# Nanobody substitutions at the surface of a Bacillaceae acyl carrier protein

Target, an acyl carrier protein from Bacillaceae: MDKTDLRDKVIEKVNEVLYEKVSREDSTNLLKRGLDSISFIRIIVLLEDELEIEIEDDDILLENFNSVDTICNLISKYIVDE

Starting binder, a nanobody (VHH): QVQLQESGGGLVQAGGSLRLSCAASGNSFDTGNMGWYRQAPGKEREFVAAINWIGQTKYADSVKGRFTISRDNAKNTVYLQMNSLKPEDTAVYYCASNFGEYWGQGTQVTVSS

Co-folded model of the target and the binder:
């Protein structure tokens, strides 16, 4: 899986839970788009299921999920690039 | 903000071994997924091996059983142990992180017959 494919999957899952959707061009400030402590956990569950990964508790912090780019970088710790 | 420094390249006879190192600076989000790529003269850059933060690995078919990737998270350093080297392994070896967003300058590996 390459970075573009990962980014698209993350956008898809974020948009399942946010009222104000993100796009490839505008994918920051998720807290301002309605991300909160409930929807944040939902995004984690969706991503863990989609990618078949288990994110470590130390990385499960709301501030780590405020942009698609930061989420992608966090997830890259748990996947293997080809 | 992210810097990758390869070392350990050189000249070795066929059947020999080398150990490459890649020291990374940056947080675990930018350097949690690391890999080695190589480029021989006149060829495209190709994947060699990758490792994630929790130690899962992947190898190109051409190096399986001969090369081993590993990492030391405390030193933020990734290693490539290359055994049973062949002249076909001659290339510049690049360390990369975060799906190739960051690259080192490369280290030359030359395997003589």
């Amino acid at each position: 899986m390459d970075k573009t494919d990962l980014r698209d999957k993350v956008i898809e899952k974020v948009n399942e839970v946010l009222y104000e959707k993100v796009s490839r061009e505008d994918s920051t400030n998720l807290l301002k788009r309605g991300l909160d402590s409930i929807s944040f956990i939902r995004i984690i569950v969706l991503l863990e299921d989609e990618l078949e990964i288990e994110i470590e508790d130390d990385d499960i912090l709301l501030e780590n999920f405020n942009s698609v780019d930061t989420i992608c970088n966090l997830i890259s710790k748990y996947i293997v690039d080809e | 903000q992210v810097q990758l420094q390869e070392s350990g390249g050189g000249l070795v006879q066929a059947g020999g071994s080398l150990r490459l190192s890649c020291a990374a600076s940056g947080n675990s989000f930018d350097t949690g997924n690391m890999g080695w790529y190589r480029q021989a003269p006149g060829k495209e850059r190709e994947f060699v091996a990758a490792i994630n933060w929790i130690g899962q690995t992947k190898y190109a078919d051409s190096v399986k059983g001969r090369f081993t990737i590993s990492r030391d998270n405390a030193k933020n350093t990734v290693y490539l142990q290359m055994n049973s080297l062949k002249p076909e392994d001659t290339a510049v070896y690049y360390c990369a992180s975060n799906f190739g967003e960051y690259w080192g300058q490369g280290t030359q590996v030359t395997v003589s017959s």

The site centres on the target's helical residues Asn73, Ser76, Lys77 and Tyr78 and the tail from Ile79 to Glu82, with Lys3 and Leu6 nearby. Numbering runs sequentially along each chain and follows no antibody scheme. All structures and outcomes here are computed predictions, and none comes from an assay. Each design is made from, and compared with, the baseline, meaning the best design so far.

## 1. N52L

With N52L in CDR2, the modelled interface deteriorates. The binder's Asn52 lies against target Lys77, Tyr78 and Val80 and hydrogen-bonds to the Tyr78 backbone. Leucine is similar in size but has no polar side-chain atoms, and the variant cannot be placed reliably. The position probably needs both a compact shape and an amide.

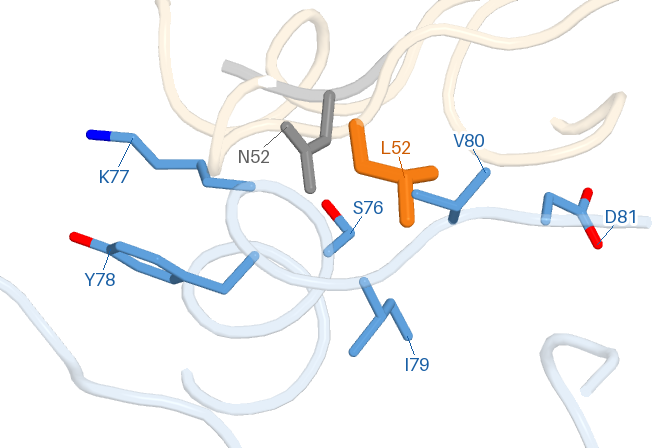
N52L overlaid on the baseline pose beside target Lys77, Tyr78 and Val80, with the old side chain gray, the new one orange and target residues blue. Only one of the repeated predictions is pictured each time, with dashes for its possible hydrogen bonds; the text follows the consensus of the predictions, so the two can differ.

## 2. S28R

The modelled interface deteriorates sharply with S28R in CDR1. The binder's Ser28 hydrogen-bonds to target Lys77, whereas arginine brings a long, positively charged side chain that may crowd or repel that lysine. No dependable binding geometry emerges.

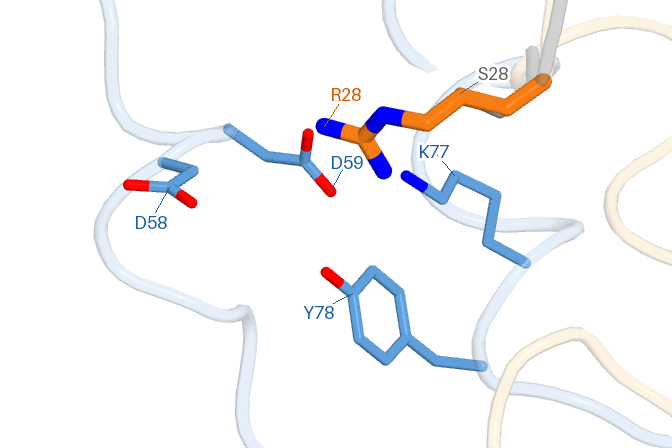
S28R overlaid on the baseline pose near target Asp58, Asp59 and Lys77.

## 3. G32S/F99V

Together, G32S and F99V make the modelled interface deteriorate greatly, leaving the pose uncertain. In the baseline, Gly32 of CDR1 grazes target Ser76 and Lys77, while Phe99 of CDR3 rests on target Lys3, Leu6, Ser76, Ile79 and Asp81. Valine would cover less of this patch, but the two effects cannot be separated.

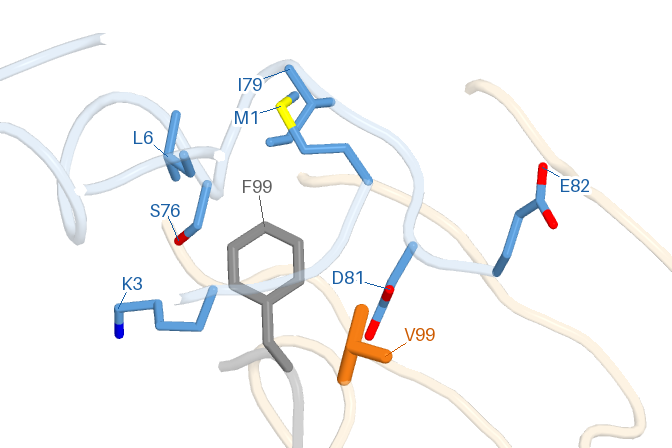
F99V overlaid on the baseline pose among target Lys3, Leu6 and Ile79.

## 4. F99P

F99P alone causes a large deterioration of the modelled interface, and no reliable pose remains. Proline removes the ring that reaches target Leu6 and Ile79 and also constrains the CDR3 backbone. Either change could unseat the loop.

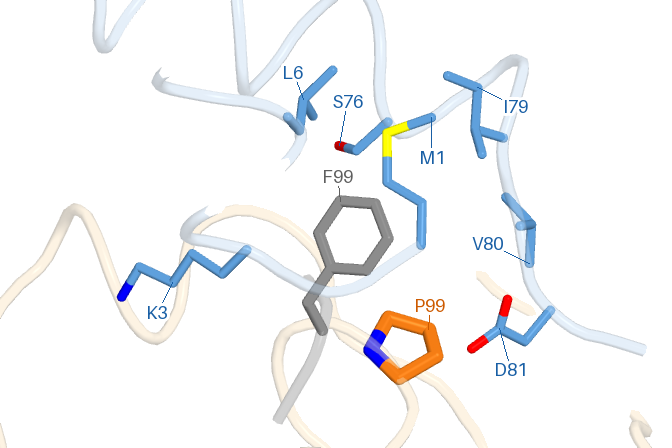
F99P with target Lys3, Leu6, Ser76 and Ile79.

## 5. S28D

With S28D, the modelled interface deteriorates, though less than with arginine. Aspartate could in principle replace serine's hydrogen bond to target Lys77 with a salt bridge, yet the binder's placement becomes uncertain. Since both charges fare worse, a small neutral side chain seems to suit this position.

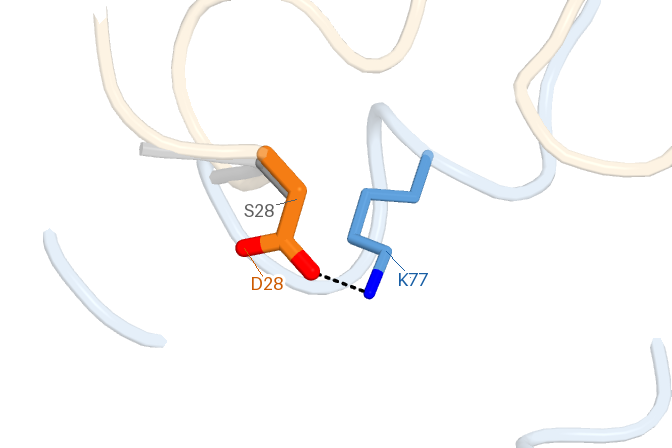
S28D beside target Lys77.

## 6. A50I/F99Y

The modelled interface deteriorates severely with A50I/F99Y, and the pose is unresolved. Ala50 in CDR2 has no consistent target contact, but isoleucine could crowd its neighbours. Tyrosine keeps the ring at binder position 99 while adding a hydroxyl at a partly hydrophobic patch. Either substitution could be responsible.

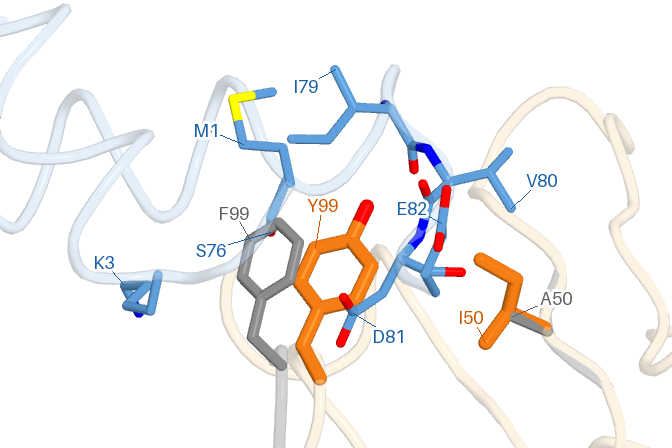
A50I/F99Y overlaid on the baseline pose near target Lys3, Ile79, Val80 and Asp81.

## 7. T57N

T57N leaves the modelled interface essentially unchanged. Both threonine and asparagine only brush target Val80 from this CDR2 position, so the exchange probably has little to gain or lose. The baseline keeps threonine.

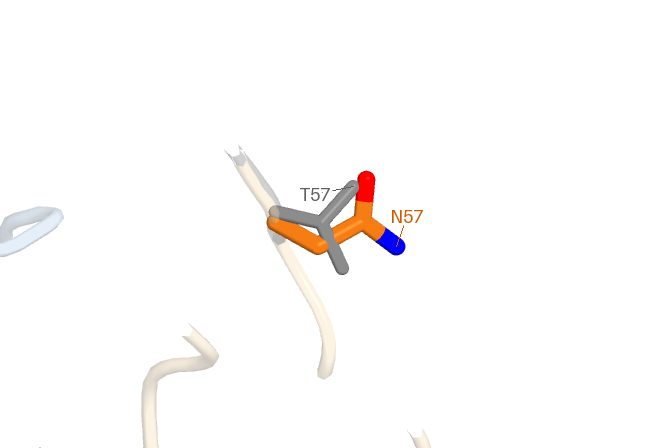
T57N, with no target residue close enough to be drawn.

## 8. F29W

The modelled interface holds about level with F29W. Phe29 in CDR1 lies against target Asn64, Thr70, Asn73, Leu74 and Lys77, and tryptophan retains only Asn64 and Thr70. Target Ser76 gains a hydrogen bond from binder Asn98 and loses its backbone bond to binder Asn33. The ring's broad contact may therefore matter less than it appears. The substitution is not kept.

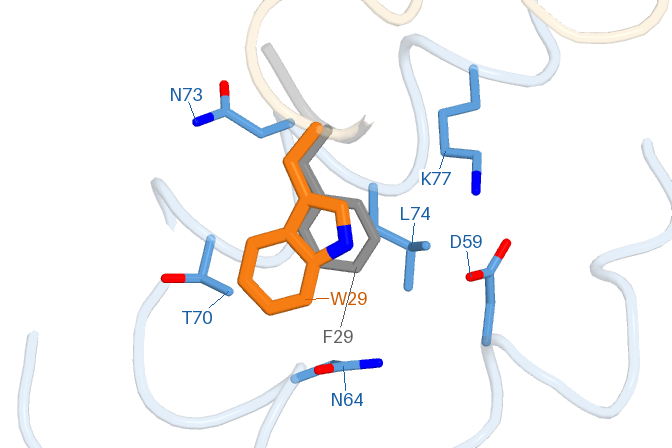
F29W with target Asn64, Thr70, Asn73, Leu74 and Lys77.

## 9. G32Q

G32Q makes the modelled interface deteriorate steeply, with no trustworthy placement of the binder. Although Gly32 hardly contacts target Ser76 and Lys77, there may be no room for a side chain, or CDR1 may need glycine's backbone freedom. Either reading also fits the earlier design containing G32S.

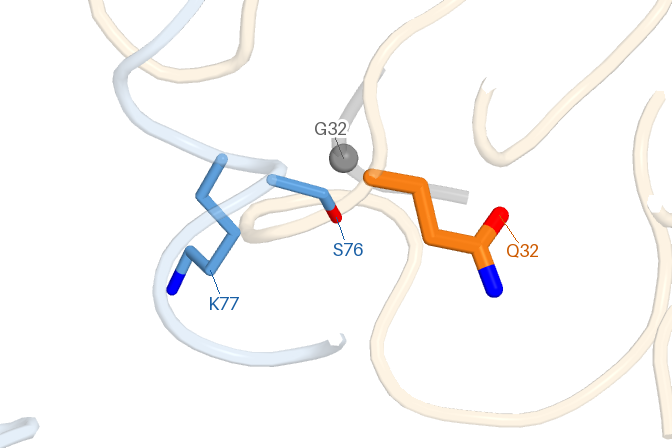
G32Q overlaid on the baseline pose beside target Ser76 and Lys77.

## 10. F29D/I54V

With F29D/I54V, the modelled interface improves, and both substitutions enter the baseline. Asp29 gives up the aromatic packing and merely skims target Asn73, while Val54 in CDR2 still rests on target Tyr78, as isoleucine did.

Elsewhere, binder Lys58 gains a salt bridge to target Asp81, and binder Phe99 reaches target Asp2. Binder Asn52 and Lys58 lose their packing on target Val80, and binder Asn33 loses its bond to the target Ser76 backbone. The gain may reflect a resettling of the binder, and neither substitution can be credited alone.

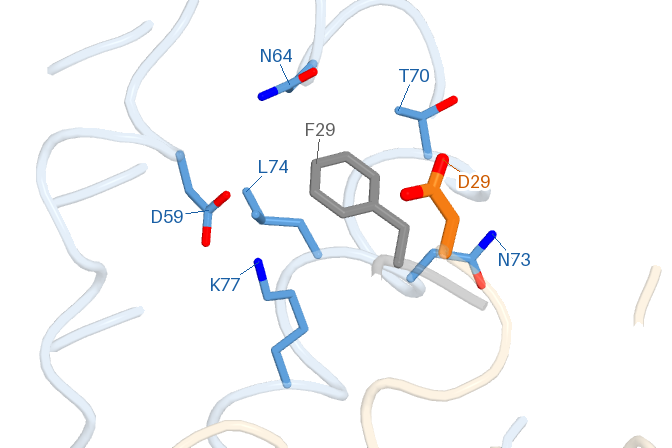
F29D with target Asn64, Thr70, Asn73, Leu74 and Lys77.

## 11. N33P

The modelled interface improves with N33P in CDR1, which is carried forward. Asparagine packs against target Ser76 and hydrogen-bonds to the Ile79 backbone, whereas proline only lightly touches target Ser76, Ile79 and Asp81.

The gains come nearby. Binder Asp30 forms a salt bridge with target Lys3, and binder Thr31 bonds to the target Asn73 backbone and leans on Lys77. Proline may hold CDR1 in a favourable shape, outweighing its lost contacts and the loss of the bridge from binder Lys58 to target Asp81.

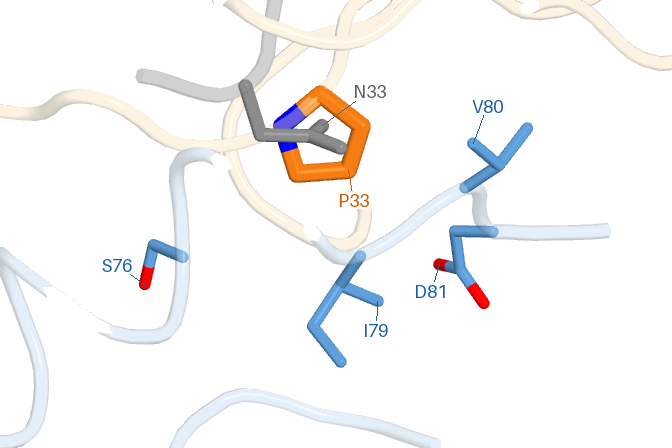
N33P with target Ser76, Ile79, Val80 and Asp81.

## 12. W53Q

Under W53Q in CDR2, the modelled interface deteriorates markedly. Glutamine keeps tryptophan's backbone-to-backbone hydrogen bond and packing with target Lys77. However, binder Thr31 loses its contacts with target Asn73 and Lys77, and binder Asn98 no longer rests on target Lys3. The large indole ring may thus support the neighbouring loops.

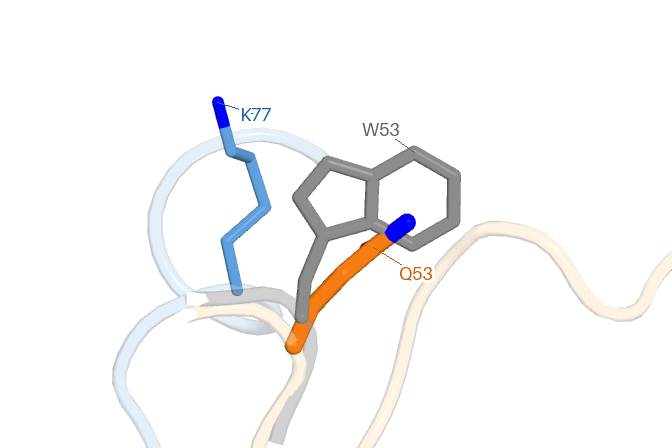
W53Q beside target Lys77.

## 13. K58R

K58R brings a large deterioration of the modelled interface. Lys58 in CDR2 lies along target Glu82 and forms a salt bridge with it. Arginine preserves the charge, yet the pose becomes unreliable. Its broader guanidinium group may fit poorly, though the contacts do not establish why.

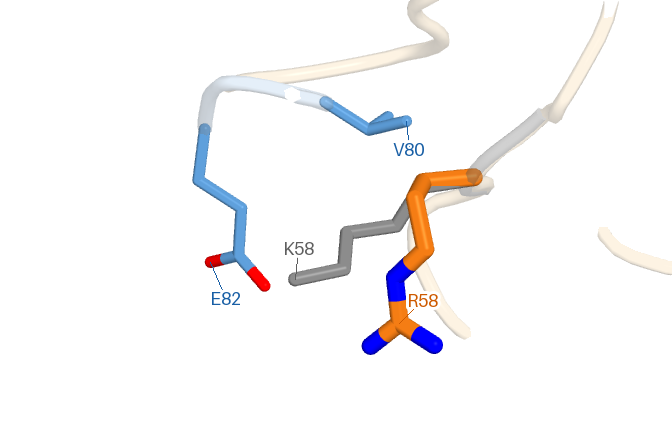
K58R overlaid on the baseline pose near target Val80 and Glu82.

## 14. G100R

G100R in CDR3 improves the modelled interface and joins the baseline. Glycine has no stable target contact, whereas arginine forms a salt bridge with target Asp81, plausibly complementing the acidic tail. Meanwhile, target Lys3 trades its salt bridge to binder Glu101 for a hydrogen bond to binder Asn98.

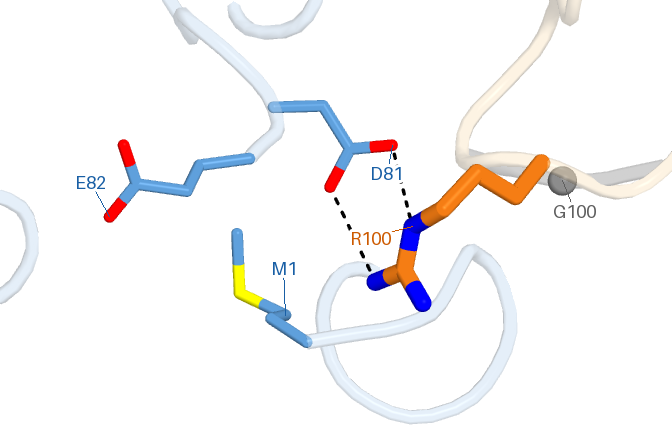
G100R with target Met1, Asp81 and Glu82.

## 15. K58R

When K58R is made in the baseline carrying Arg100, the modelled interface again deteriorates sharply. The binder cannot be positioned with certainty once the lysine paired with target Glu82 is replaced. The repeat suggests that side-chain shape matters here as well as charge.

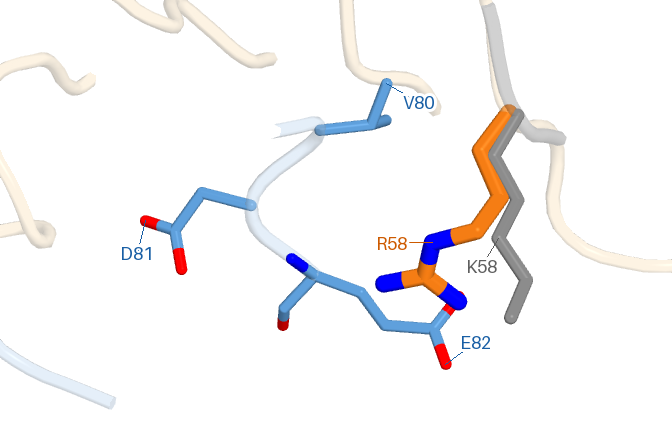
K58R overlaid on the baseline pose near target Val80, Asp81 and Glu82.

## 16. N52Q

The modelled interface deteriorates greatly with N52Q. Glutamine retains asparagine's hydrogen bond to the target Tyr78 backbone and its packing on Tyr78 and Val80, but loses Lys77 and Ile79. Taken with N52L, this suggests that both the amide and its short reach matter.

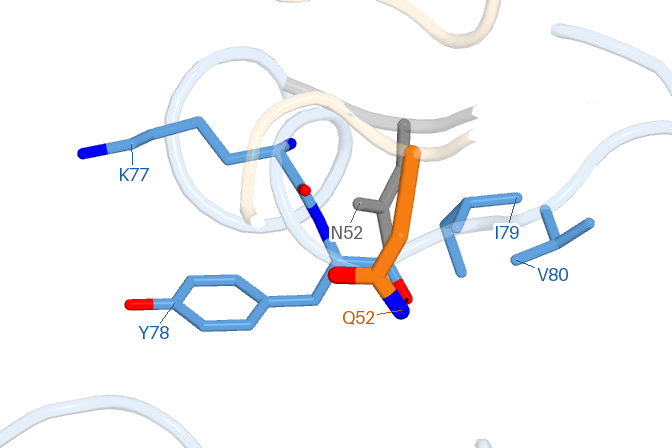
N52Q with target Lys77, Tyr78, Ile79 and Val80.

## 17. Q56E/F99V

With Q56E/F99V, the modelled interface deteriorates heavily and no clear pose is found. Gln56 in CDR2 only grazes target Tyr78 and Val80, while binder Phe99 covers target Asp2, Lys3, Leu6, Ser76 and Ile79. Loss of the ring is a plausible cause, although the added negative charge may contribute.

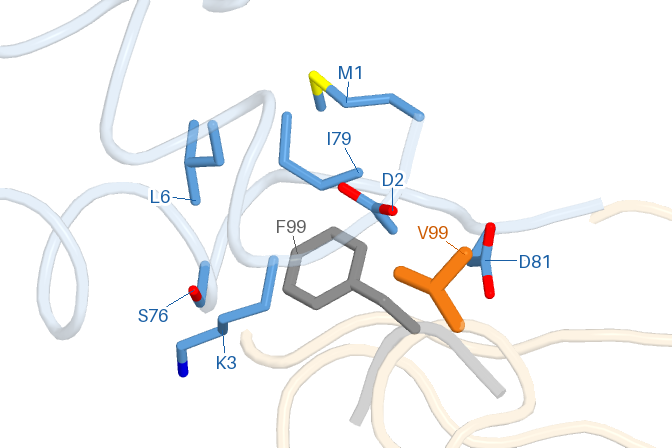
F99V overlaid on the baseline pose among target Asp2, Lys3, Leu6 and Ile79.

## The final design and what the target favors

Design 14, carrying F29D/N33P/I54V/G100R, is the best overall. Its interface is confidently predicted and is much improved over the start.

Final sequence: QVQLQESGGGLVQAGGSLRLSCAASGNSDDTGPMGWYRQAPGKEREFVAAINWVGQTKYADSVKGRFTISRDNAKNTVYLQMNSLKPEDTAVYYCASNFREYWGQGTQVTVSS

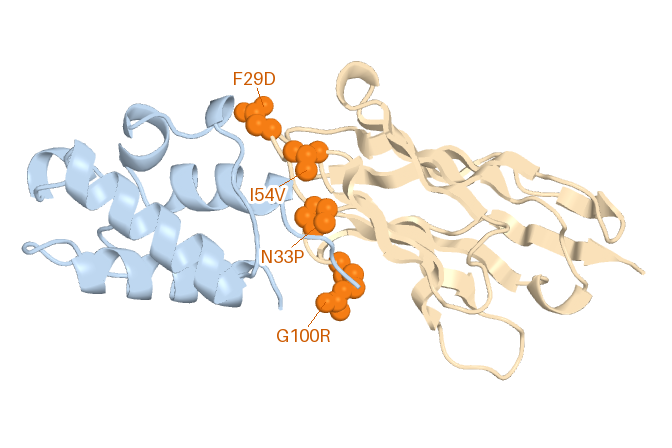
The final complex, with the target pale blue, the binder pale orange and side chains that differ from the start as orange spheres.

The predictions favor a binder that follows the target from Lys77 to Val80 with CDR2. The short amide of binder Asn52 bonds to the target Tyr78 backbone, while binder Trp53 and Val54 both pack on target Lys77 and bond to its backbone. In CDR1, Thr31 engages target Asn73 and Lys77, and Pro33 now rests on target Asp81.

Around target Leu6 and Ile79, the predictions favor binder Phe99, with binder Asn98 bonding to target Lys3. Every design replacing that phenylalanine fares much worse, although only proline is tested alone. The acidic tail suits positive partners, with binder Arg100 at target Asp81 and binder Lys58 at target Glu82, where framework Phe47 also packs.

On the binder, position 29 needs no aromatic ring, and position 57 tolerates asparagine. The predictions argue against charge at 28, added bulk at 32, a longer or nonpolar side chain at 52, glutamine in place of the ring at 53, and arginine at 58.